The binder, an antibody Fv, covers a patch of helices and loops on the UPF0337 protein BP1738, where alanines and aromatic side chains lie among charged residues. Every structure and effect described here is computed rather than measured, and rests on how a predictive model rates the interface.

Target sequence: MNNDIVAGKWKQLTGKAKAAWGELTDDELTRTEGNAERLAGLIQERYGKTKEQAQREVREFFDRNP

Starting Fv: VH: QVQLQESGPGLVKPSQTLSLTCSFSGFSLSTDYHLVGWIRQPSGKGLEWLAHIDSSGITNYNPSLKSRLTISKDTSKNQVSLKITSVTAADTAVYFCAHARFFILYFDYWGQGTLVTVSS VL: DIQMTQSTSSLSASVGDRVTITCRASQSIKKNLNWYQQKPGKAVKLLILYASKLQSGVPSRFSGSGSGTDYTLTISSLQQEDFATYFCQQAYGNSGTFGQGTKLEIK

This is the structural model for those sequences.
Amino acid sequence: MNNDIVAGKWKQLTGKAKAAWGELTDDELTRTEGNAERLAGLIQERYGKTKEQAQREVREFFDRNP
Amino acid sequence: QVQLQESGPGLVKPSQTLSLTCSFSGFSLSTDYHLVGWIRQPSGKGLEWLAHIDSSGITNYNPSLKSRLTISKDTSKNQVSLKITSVTAADTAVYFCAHARFFILYFDYWGQGTLVTVSS
Amino acid sequence: DIQMTQSTSSLSASVGDRVTITCRASQSIKKNLNWYQQKPGKAVKLLILYASKLQSGVPSRFSGSGSGTDYTLTISSLQQEDFATYFCQQAYGNSGTFGQGTKLEIK
Repeated sequence: MNNDIVAGKWKQLTGKAKAAWGELTDDELTRTEGNAERLAGLIQERYGKTKEQAQREVREFFDRNP
Repeated sequence: QVQLQESGPGLVKPSQTLSLTCSFSGFSLSTDYHLVGWIRQPSGKGLEWLAHIDSSGITNYNPSLKSRLTISKDTSKNQVSLKITSVTAADTAVYFCAHARFFILYFDYWGQGTLVTVSS
Repeated sequence: DIQMTQSTSSLSASVGDRVTITCRASQSIKKNLNWYQQKPGKAVKLLILYASKLQSGVPSRFSGSGSGTDYTLTISSLQQEDFATYFCQQAYGNSGTFGQGTKLEIK
């Protein structure tokens, strides 16, 4: 499933992403450009999630913010 | 203002199922980024995380107890329930429910706890 | 699974003392470490999140530090109301393992 979004919409969502994963910085989130794989990678690195768990959290995030 | 309160049976006989309810206010588990967890504390001992459930209905369980635990929510009543099957004296403890952020386990608001004793 | 060790179960100190409580993880938890205060008859209170961030409403005499496996909670000038048990808790991954607790007793 492709969870990528356009860059303009991602700029609108980074505040909500910080609410969901509070220790991700604005710069880190901006560099993901809304790419689901990159965001899952950040979550794995910062919070120690498995790839499957991080991908699930990312999918749930985008599902809540269509 | 976030508030949580536990309720339980007080006394449960060995081998029975322990049922606990967390009633909360100041947030909802139907929307946004919320999570409710259960933590217990036997007398004179430390805190043991048991389980949590989030706004999406995703559950996580302490692996050493997973086969005996079931967590569920009733979003319309602002309640979370925990069941522990096949209880023994080792399950005697104060049981707390607590609020955390959706993906992050910072338990920022706790209930006062409810004592459950497992005794014949 | 990640084990959290608070090697000191009990500390005695006087009002005005600087107190340091330590917590060690069995592996790096990358600052995903919280501190809690528990007093008899009261709800457990979150003090510090993410190793060093002070929770809203917590007095500034409390501070946290550490990285990797080793973390500390410091009370810079102990007050009478700080008599309590302190727990560390890791939040790395999807579990939340607590340390055994350190009871702070006032002389």

Binder residues carry the prefix H: (heavy chain) or L: (light chain), and target residues carry none. Numbering is sequential along each chain. In the starting model, H:Y33 rests on A20 and F61, H:F103 on A20, W21 and E57, and H:I104 on W21 and Y47. The light chain meets E23, Q53 and the stretch from E45 to G48. Each mutant is built on and compared with the current lead, initially this Fv.

H:F102G with H:Y106R, both in CDR-H3, is predicted to be beneficial and becomes the current lead. The tyrosine only grazes E23, whereas arginine forms a salt bridge with it. Glycine replaces a ring that scarcely reaches E60 and R64, and itself lies loosely beside A19 and A20. H:S56 also settles against E60. Charge pairing, reduced bulk in the loop or both may account for the gain.

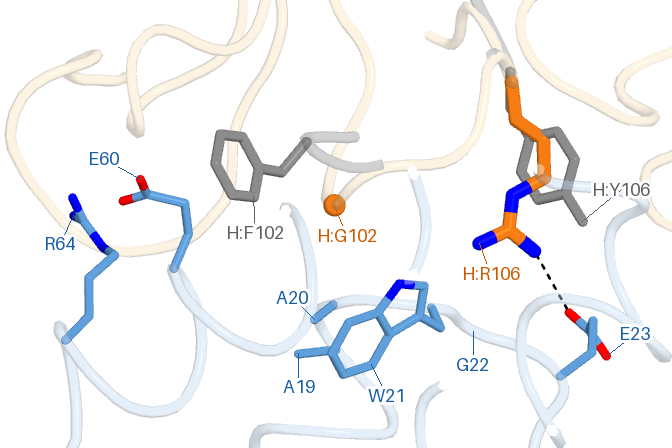
H:Y106R and H:F102G near A19 to E23, E60 and R64, with old side chains in gray, new ones in orange and target residues in blue. Dashes in these pictures mark polar contacts in a single prediction; the text counts only contacts that most of the models share.

Predicted binding is about the same with H:S30Y and L:A91Y, so neither is kept. In CDR-H1, the backbone hydrogen bond to R64 survives the change of side chain. In CDR-L3, tyrosine leans on Y47, which alanine hardly reaches, and hydrogen-bonds to E23. L:K53 loses its hold on E23, however, so one interaction may simply replace another.

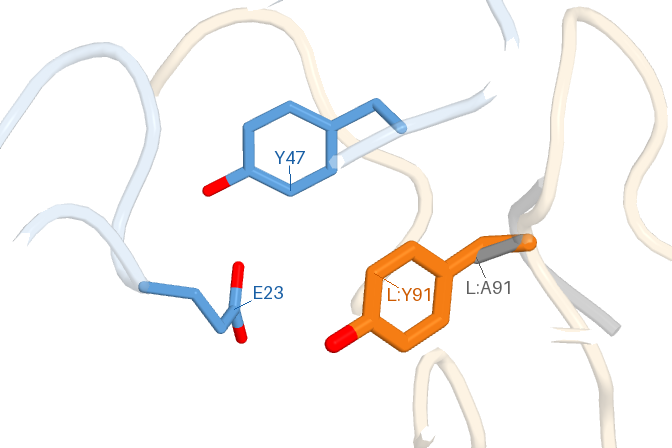
L:A91Y with target residues E23 and Y47.

H:S30D with L:N94H is predicted to be neutral, and the current lead stands. Histidine in CDR-L3 keeps the contact with Q53, reaches K49 and hydrogen-bonds to the T50 backbone. H:D30 no longer makes the backbone bond to R64, which may offset these additions.

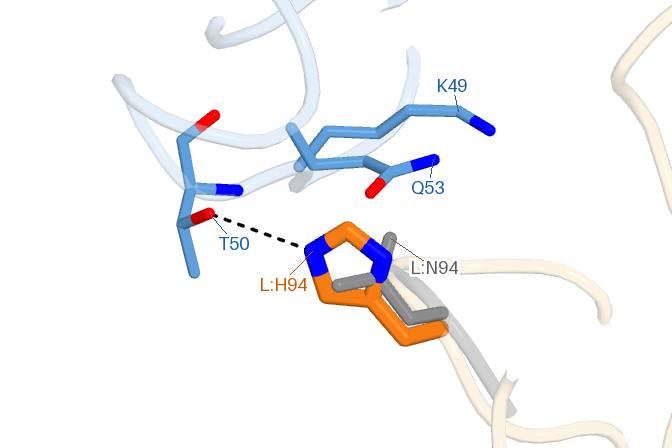
L:N94H beside K49, T50 and Q53.

The pair H:T59I and L:Y50E is expected neither to help nor to hurt, and is set aside. The CDR-H2 position stays clear of the target with either residue. In CDR-L2, glutamate still lies against E23 and adds a salt bridge to R46. L:L49 closes on E23, but the H:R106 bridge disappears, suggesting an even exchange of charge pairs.

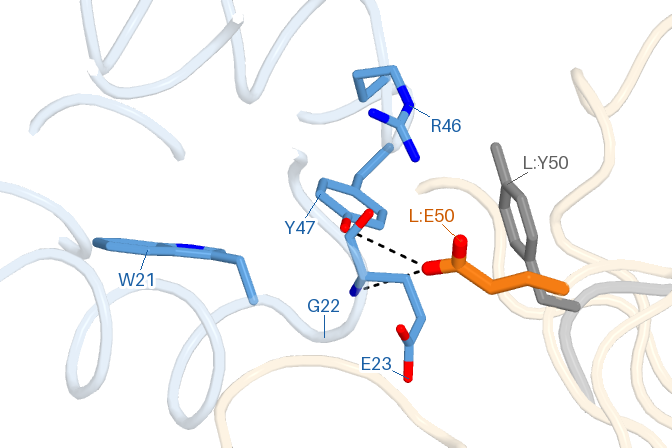
L:Y50E with W21, G22, E23, R46 and Y47.

With H:G102F and L:K53H, predicted binding is weaker, and the mutant is dropped. The restored phenylalanine makes fuller contact with A19 and A20 than glycine does, while histidine in CDR-L2 gives up the lysine's packing and salt bridge at E23. H:S56 switches from packing against E60 to hydrogen bonding with it. A mostly uncharged histidine is plausibly a poorer partner for glutamate, though renewed bulk in CDR-H3 could also be responsible.

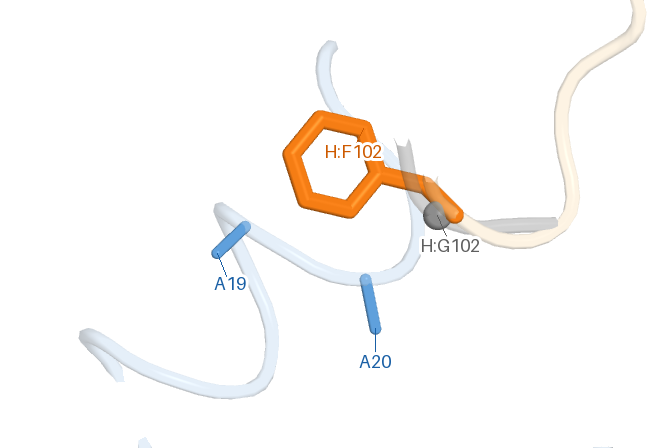
H:G102F next to A19 and A20.

Combining H:S55N with L:N94D leaves predicted binding, and the current lead, unchanged. Asparagine in CDR-H2 hydrogen-bonds to E60, where serine only brushes R64, and packing against E60 passes from H:S56 to H:Y33. L:D94 keeps the Q53 contact and pairs with K49, but also approaches E57. Repulsion between the two acids may cancel the benefit of the salt bridge.

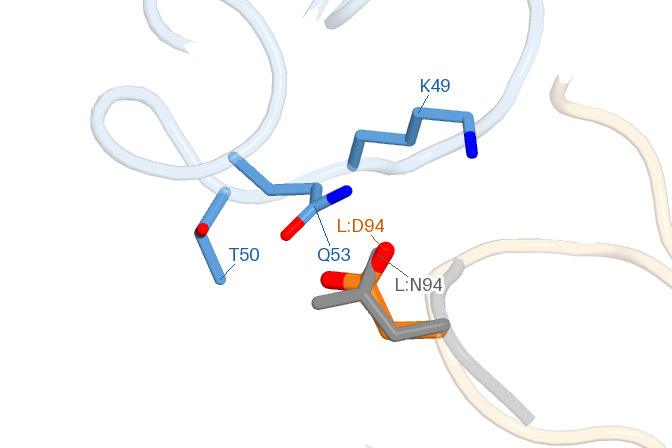
L:N94D with K49, T50 and Q53.

The adjacent CDR-H1 mutations H:S30R and H:T31L are computed to be neutral and are not retained. H:R30 preserves the backbone hydrogen bond to R64, and H:L31 adds another where threonine makes only slight contact. Bonding through the main chain may explain why such different side chains are tolerated here.

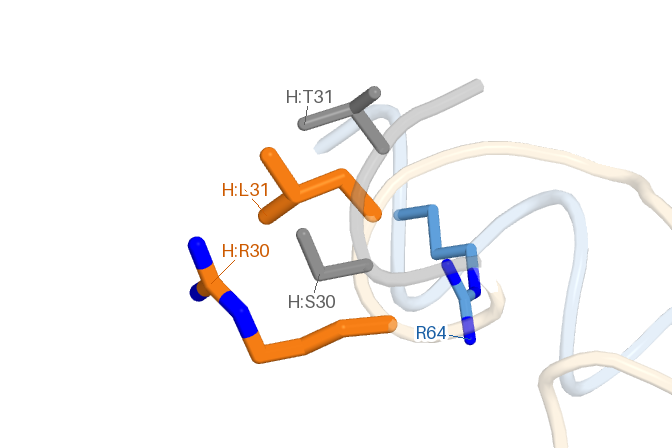
H:S30R and H:T31L alongside R64.

H:R101L with H:F103K, both in CDR-H3, makes no appreciable difference to predicted binding and is passed over. H:L101 loses a marginal contact with A19. H:K103 keeps the backbone bonds to A20 and K49, still lies along W21 and E57, and trades packing against A20 for a salt bridge with E60. Among nearby shifts, H:I104 leaves W21. The lysine's long aliphatic stem probably stands in for part of the ring.

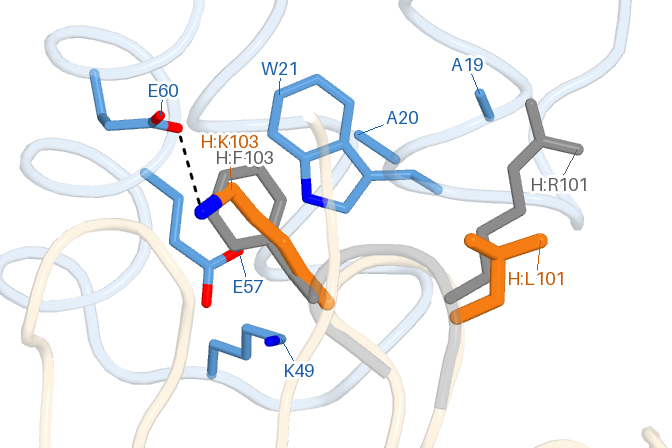
H:F103K and H:R101L with A19, A20, W21, K49, E57 and E60.

For H:R101K with L:Y92L, the predicted effect is neutral, and the current lead remains. H:K101 has no stable target contact. In CDR-L3, leucine holds G48 but lets go of Y47, and L:N94 slips off Q53. Neighbors may compensate, as L:N32 moves onto Y47 and L:Y50 onto R46.

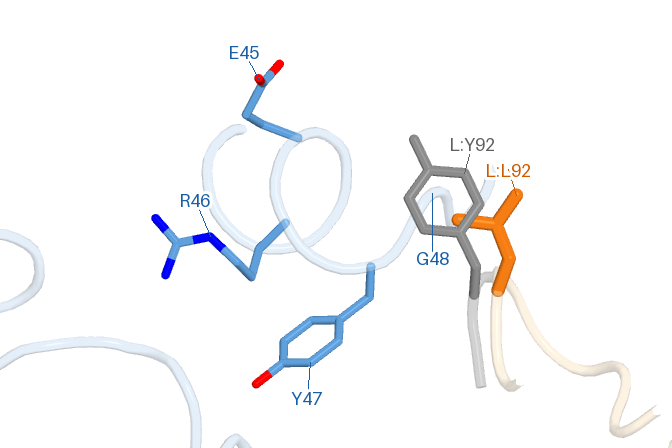
L:Y92L beside the target segment from E45 to G48.

H:D32G together with H:T59K is expected to have little effect and is not carried forward. Glycine in CDR-H1 turns a glancing contact with R64 into a backbone hydrogen bond, while H:K59, like the threonine, stays off the target. The contacts do not explain why the added bond brings no gain.

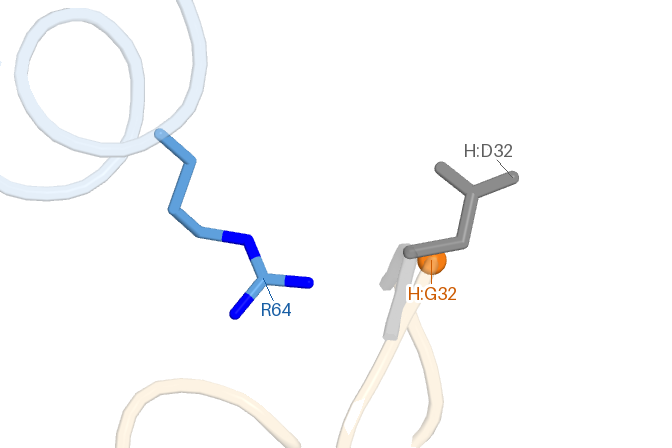
H:D32G and target residue R64.

L:N32Y with L:N94Q is predicted to be strongly deleterious and is discarded. In CDR-L1, asparagine's hydrogen bond to the R46 backbone gives way to a ring that contacts E23, R46 and Y47 and makes its own hydrogen bond to R46. L:K53 no longer packs against E23. Glutamine extends from Q53 to K49 and T50, hydrogen-bonding to the latter. These richer contacts do not account for the large loss. Tyrosine may be too bulky for its site, but the two mutations are not separated.

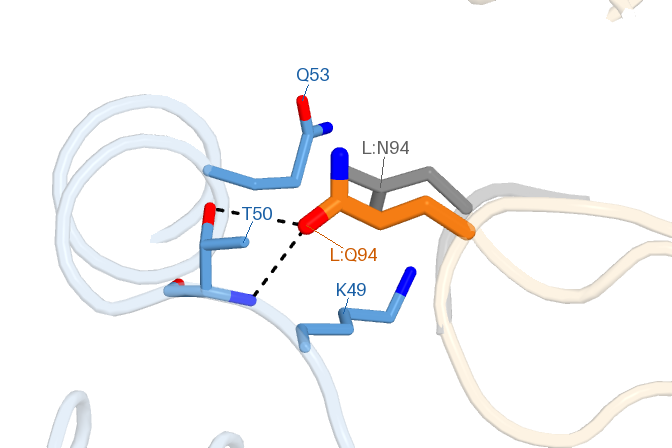
L:N94Q near K49, T50 and Q53.

Predicted binding holds level with H:S55F and the framework mutation L:L49S, and neither is adopted. Phenylalanine lies against R64, which serine hardly reaches, but H:Y33 loses its own contact there. L:S49 withdraws from the edge of E23, and the H:R106 salt bridge is lost. That bridge thus appears dispensable in some settings.

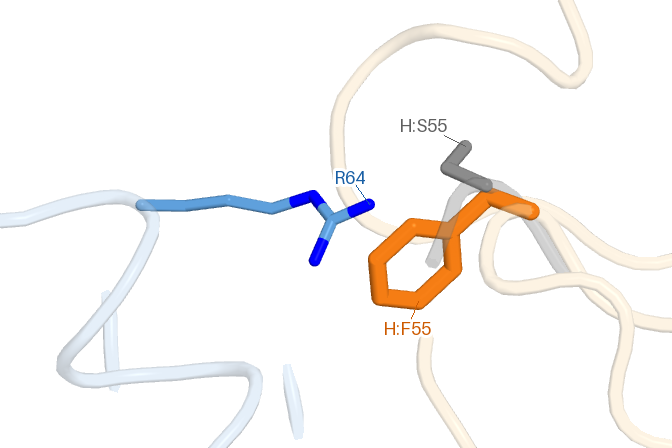
H:S55F next to R64.

L:N32L with L:N94D is computed to be neither favorable nor unfavorable, leaving the current lead in place. Leucine exchanges the bond to the R46 backbone for packing against Y47. Aspartate again sits between attraction to K49 and repulsion from E57, and H:T31 gains a backbone bond to R64. Loss of the asparagine's hydrogen bond alone therefore seems unlikely to explain the result for the L:N32Y mutant.

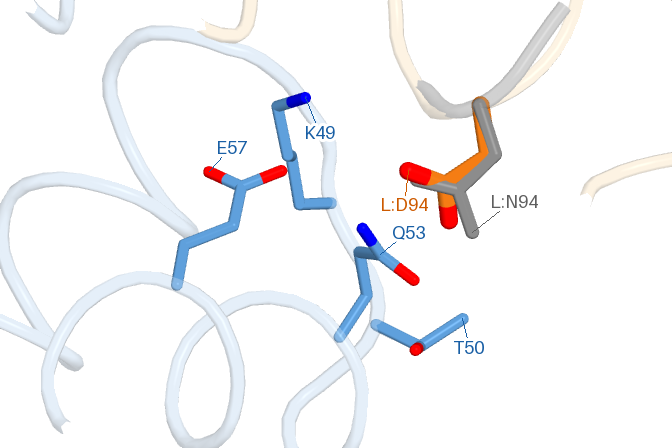
L:N94D with K49, T50, Q53 and E57.

H:Y33F with H:S56G is expected to help, and this mutant becomes the current lead. Without its hydroxyl, the CDR-H1 ring loses a hydrogen bond to N65, but stays on A20, F61 and R64 and also reaches E60. Glycine in CDR-H2 gives up serine's packing against E60, only skimming it and R64. A less polar ring may suit this largely hydrophobic site, or glycine may let the loops seat more comfortably.

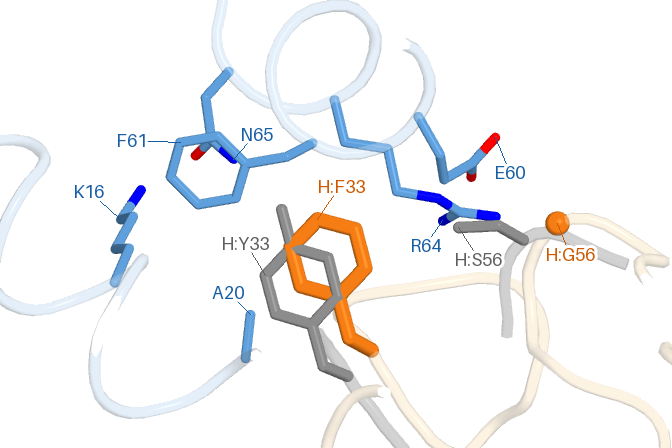
H:Y33F and H:S56G among K16, A20, E60, F61, R64 and N65.

Predicted binding is stronger with H:D32G and H:D54S, and both enter the current lead. H:G32 again makes a backbone bond to R64, and serine in CDR-H2 hydrogen-bonds to E60, where aspartate has no lasting contact. H:L29 gains a backbone bond to R64 as H:S55 loses one, and H:F33 leaves E60. Replacing an acid near E60 with a hydrogen-bond donor is a plausible cause, since the earlier H:D32G mutant is predicted to be neutral. That mutant differs in partner and background, however, so the credit remains uncertain.

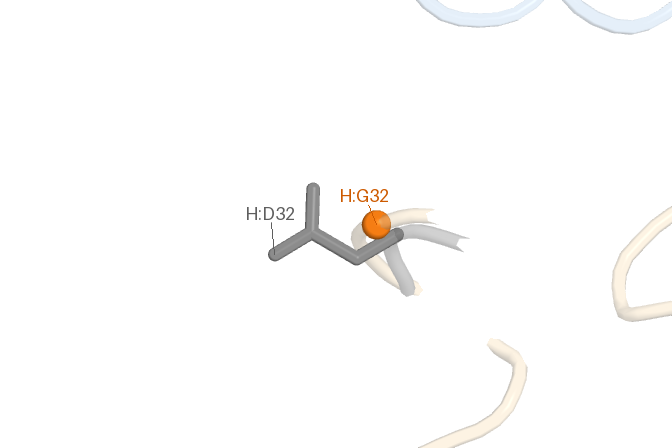
H:D32G, with no target residue near enough to be drawn.

This mutant is the best of the series, with predicted binding far stronger than that of the starting Fv and a confidently modelled interface. It carries H:D32G, H:Y33F, H:D54S, H:S56G, H:F102G and H:Y106R, with the light chain unchanged.

Final Fv: VH: QVQLQESGPGLVKPSQTLSLTCSFSGFSLSTGFHLVGWIRQPSGKGLEWLAHISSGGITNYNPSLKSRLTISKDTSKNQVSLKITSVTAADTAVYFCAHARGFILRFDYWGQGTLVTVSS VL: DIQMTQSTSSLSASVGDRVTITCRASQSIKKNLNWYQQKPGKAVKLLILYASKLQSGVPSRFSGSGSGTDYTLTISSLQQEDFATYFCQQAYGNSGTFGQGTKLEIK

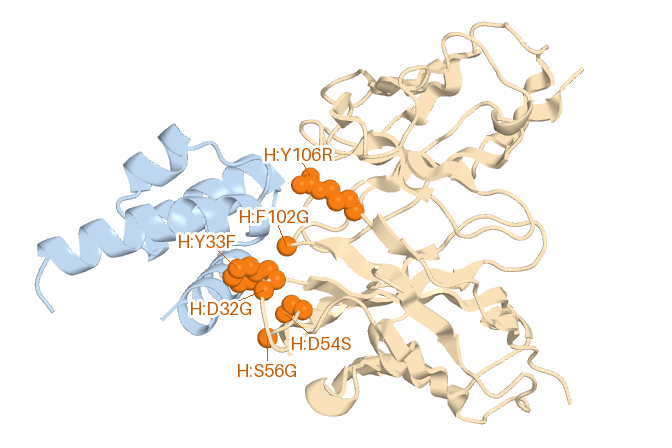
The final complex, with the target in pale blue, the binder in pale orange and side chains that differ from the start as orange spheres.

The predictions favor a hydrophobic center, with H:F33 on A20, F61 and R64, H:F103 on A20 and W21, and H:I104 and L:Y92 on Y47. Lysine at H:103 and leucine at L:92 are tolerated in the pairs tested. Around this center, they favor small, uncharged residues at H:32, H:54, H:56 and H:102, with the CDR-H1 backbone bonding to R64 and CDR-H2 to E60. Positive side chains meet the target's acids, H:R106 and L:K53 at E23 and L:K30 at E45, while compact L:N32 and L:G93 bond to the backbone of R46 and Y47.

The combinations to avoid are tyrosine at L:32 with glutamine at L:94, and phenylalanine at H:102 with histidine at L:53. Extra contacts from H:55, L:91 or L:94 bring no predicted gain in these mutants, so the models appear to favor matched charges and uncrowded loops over added contact alone.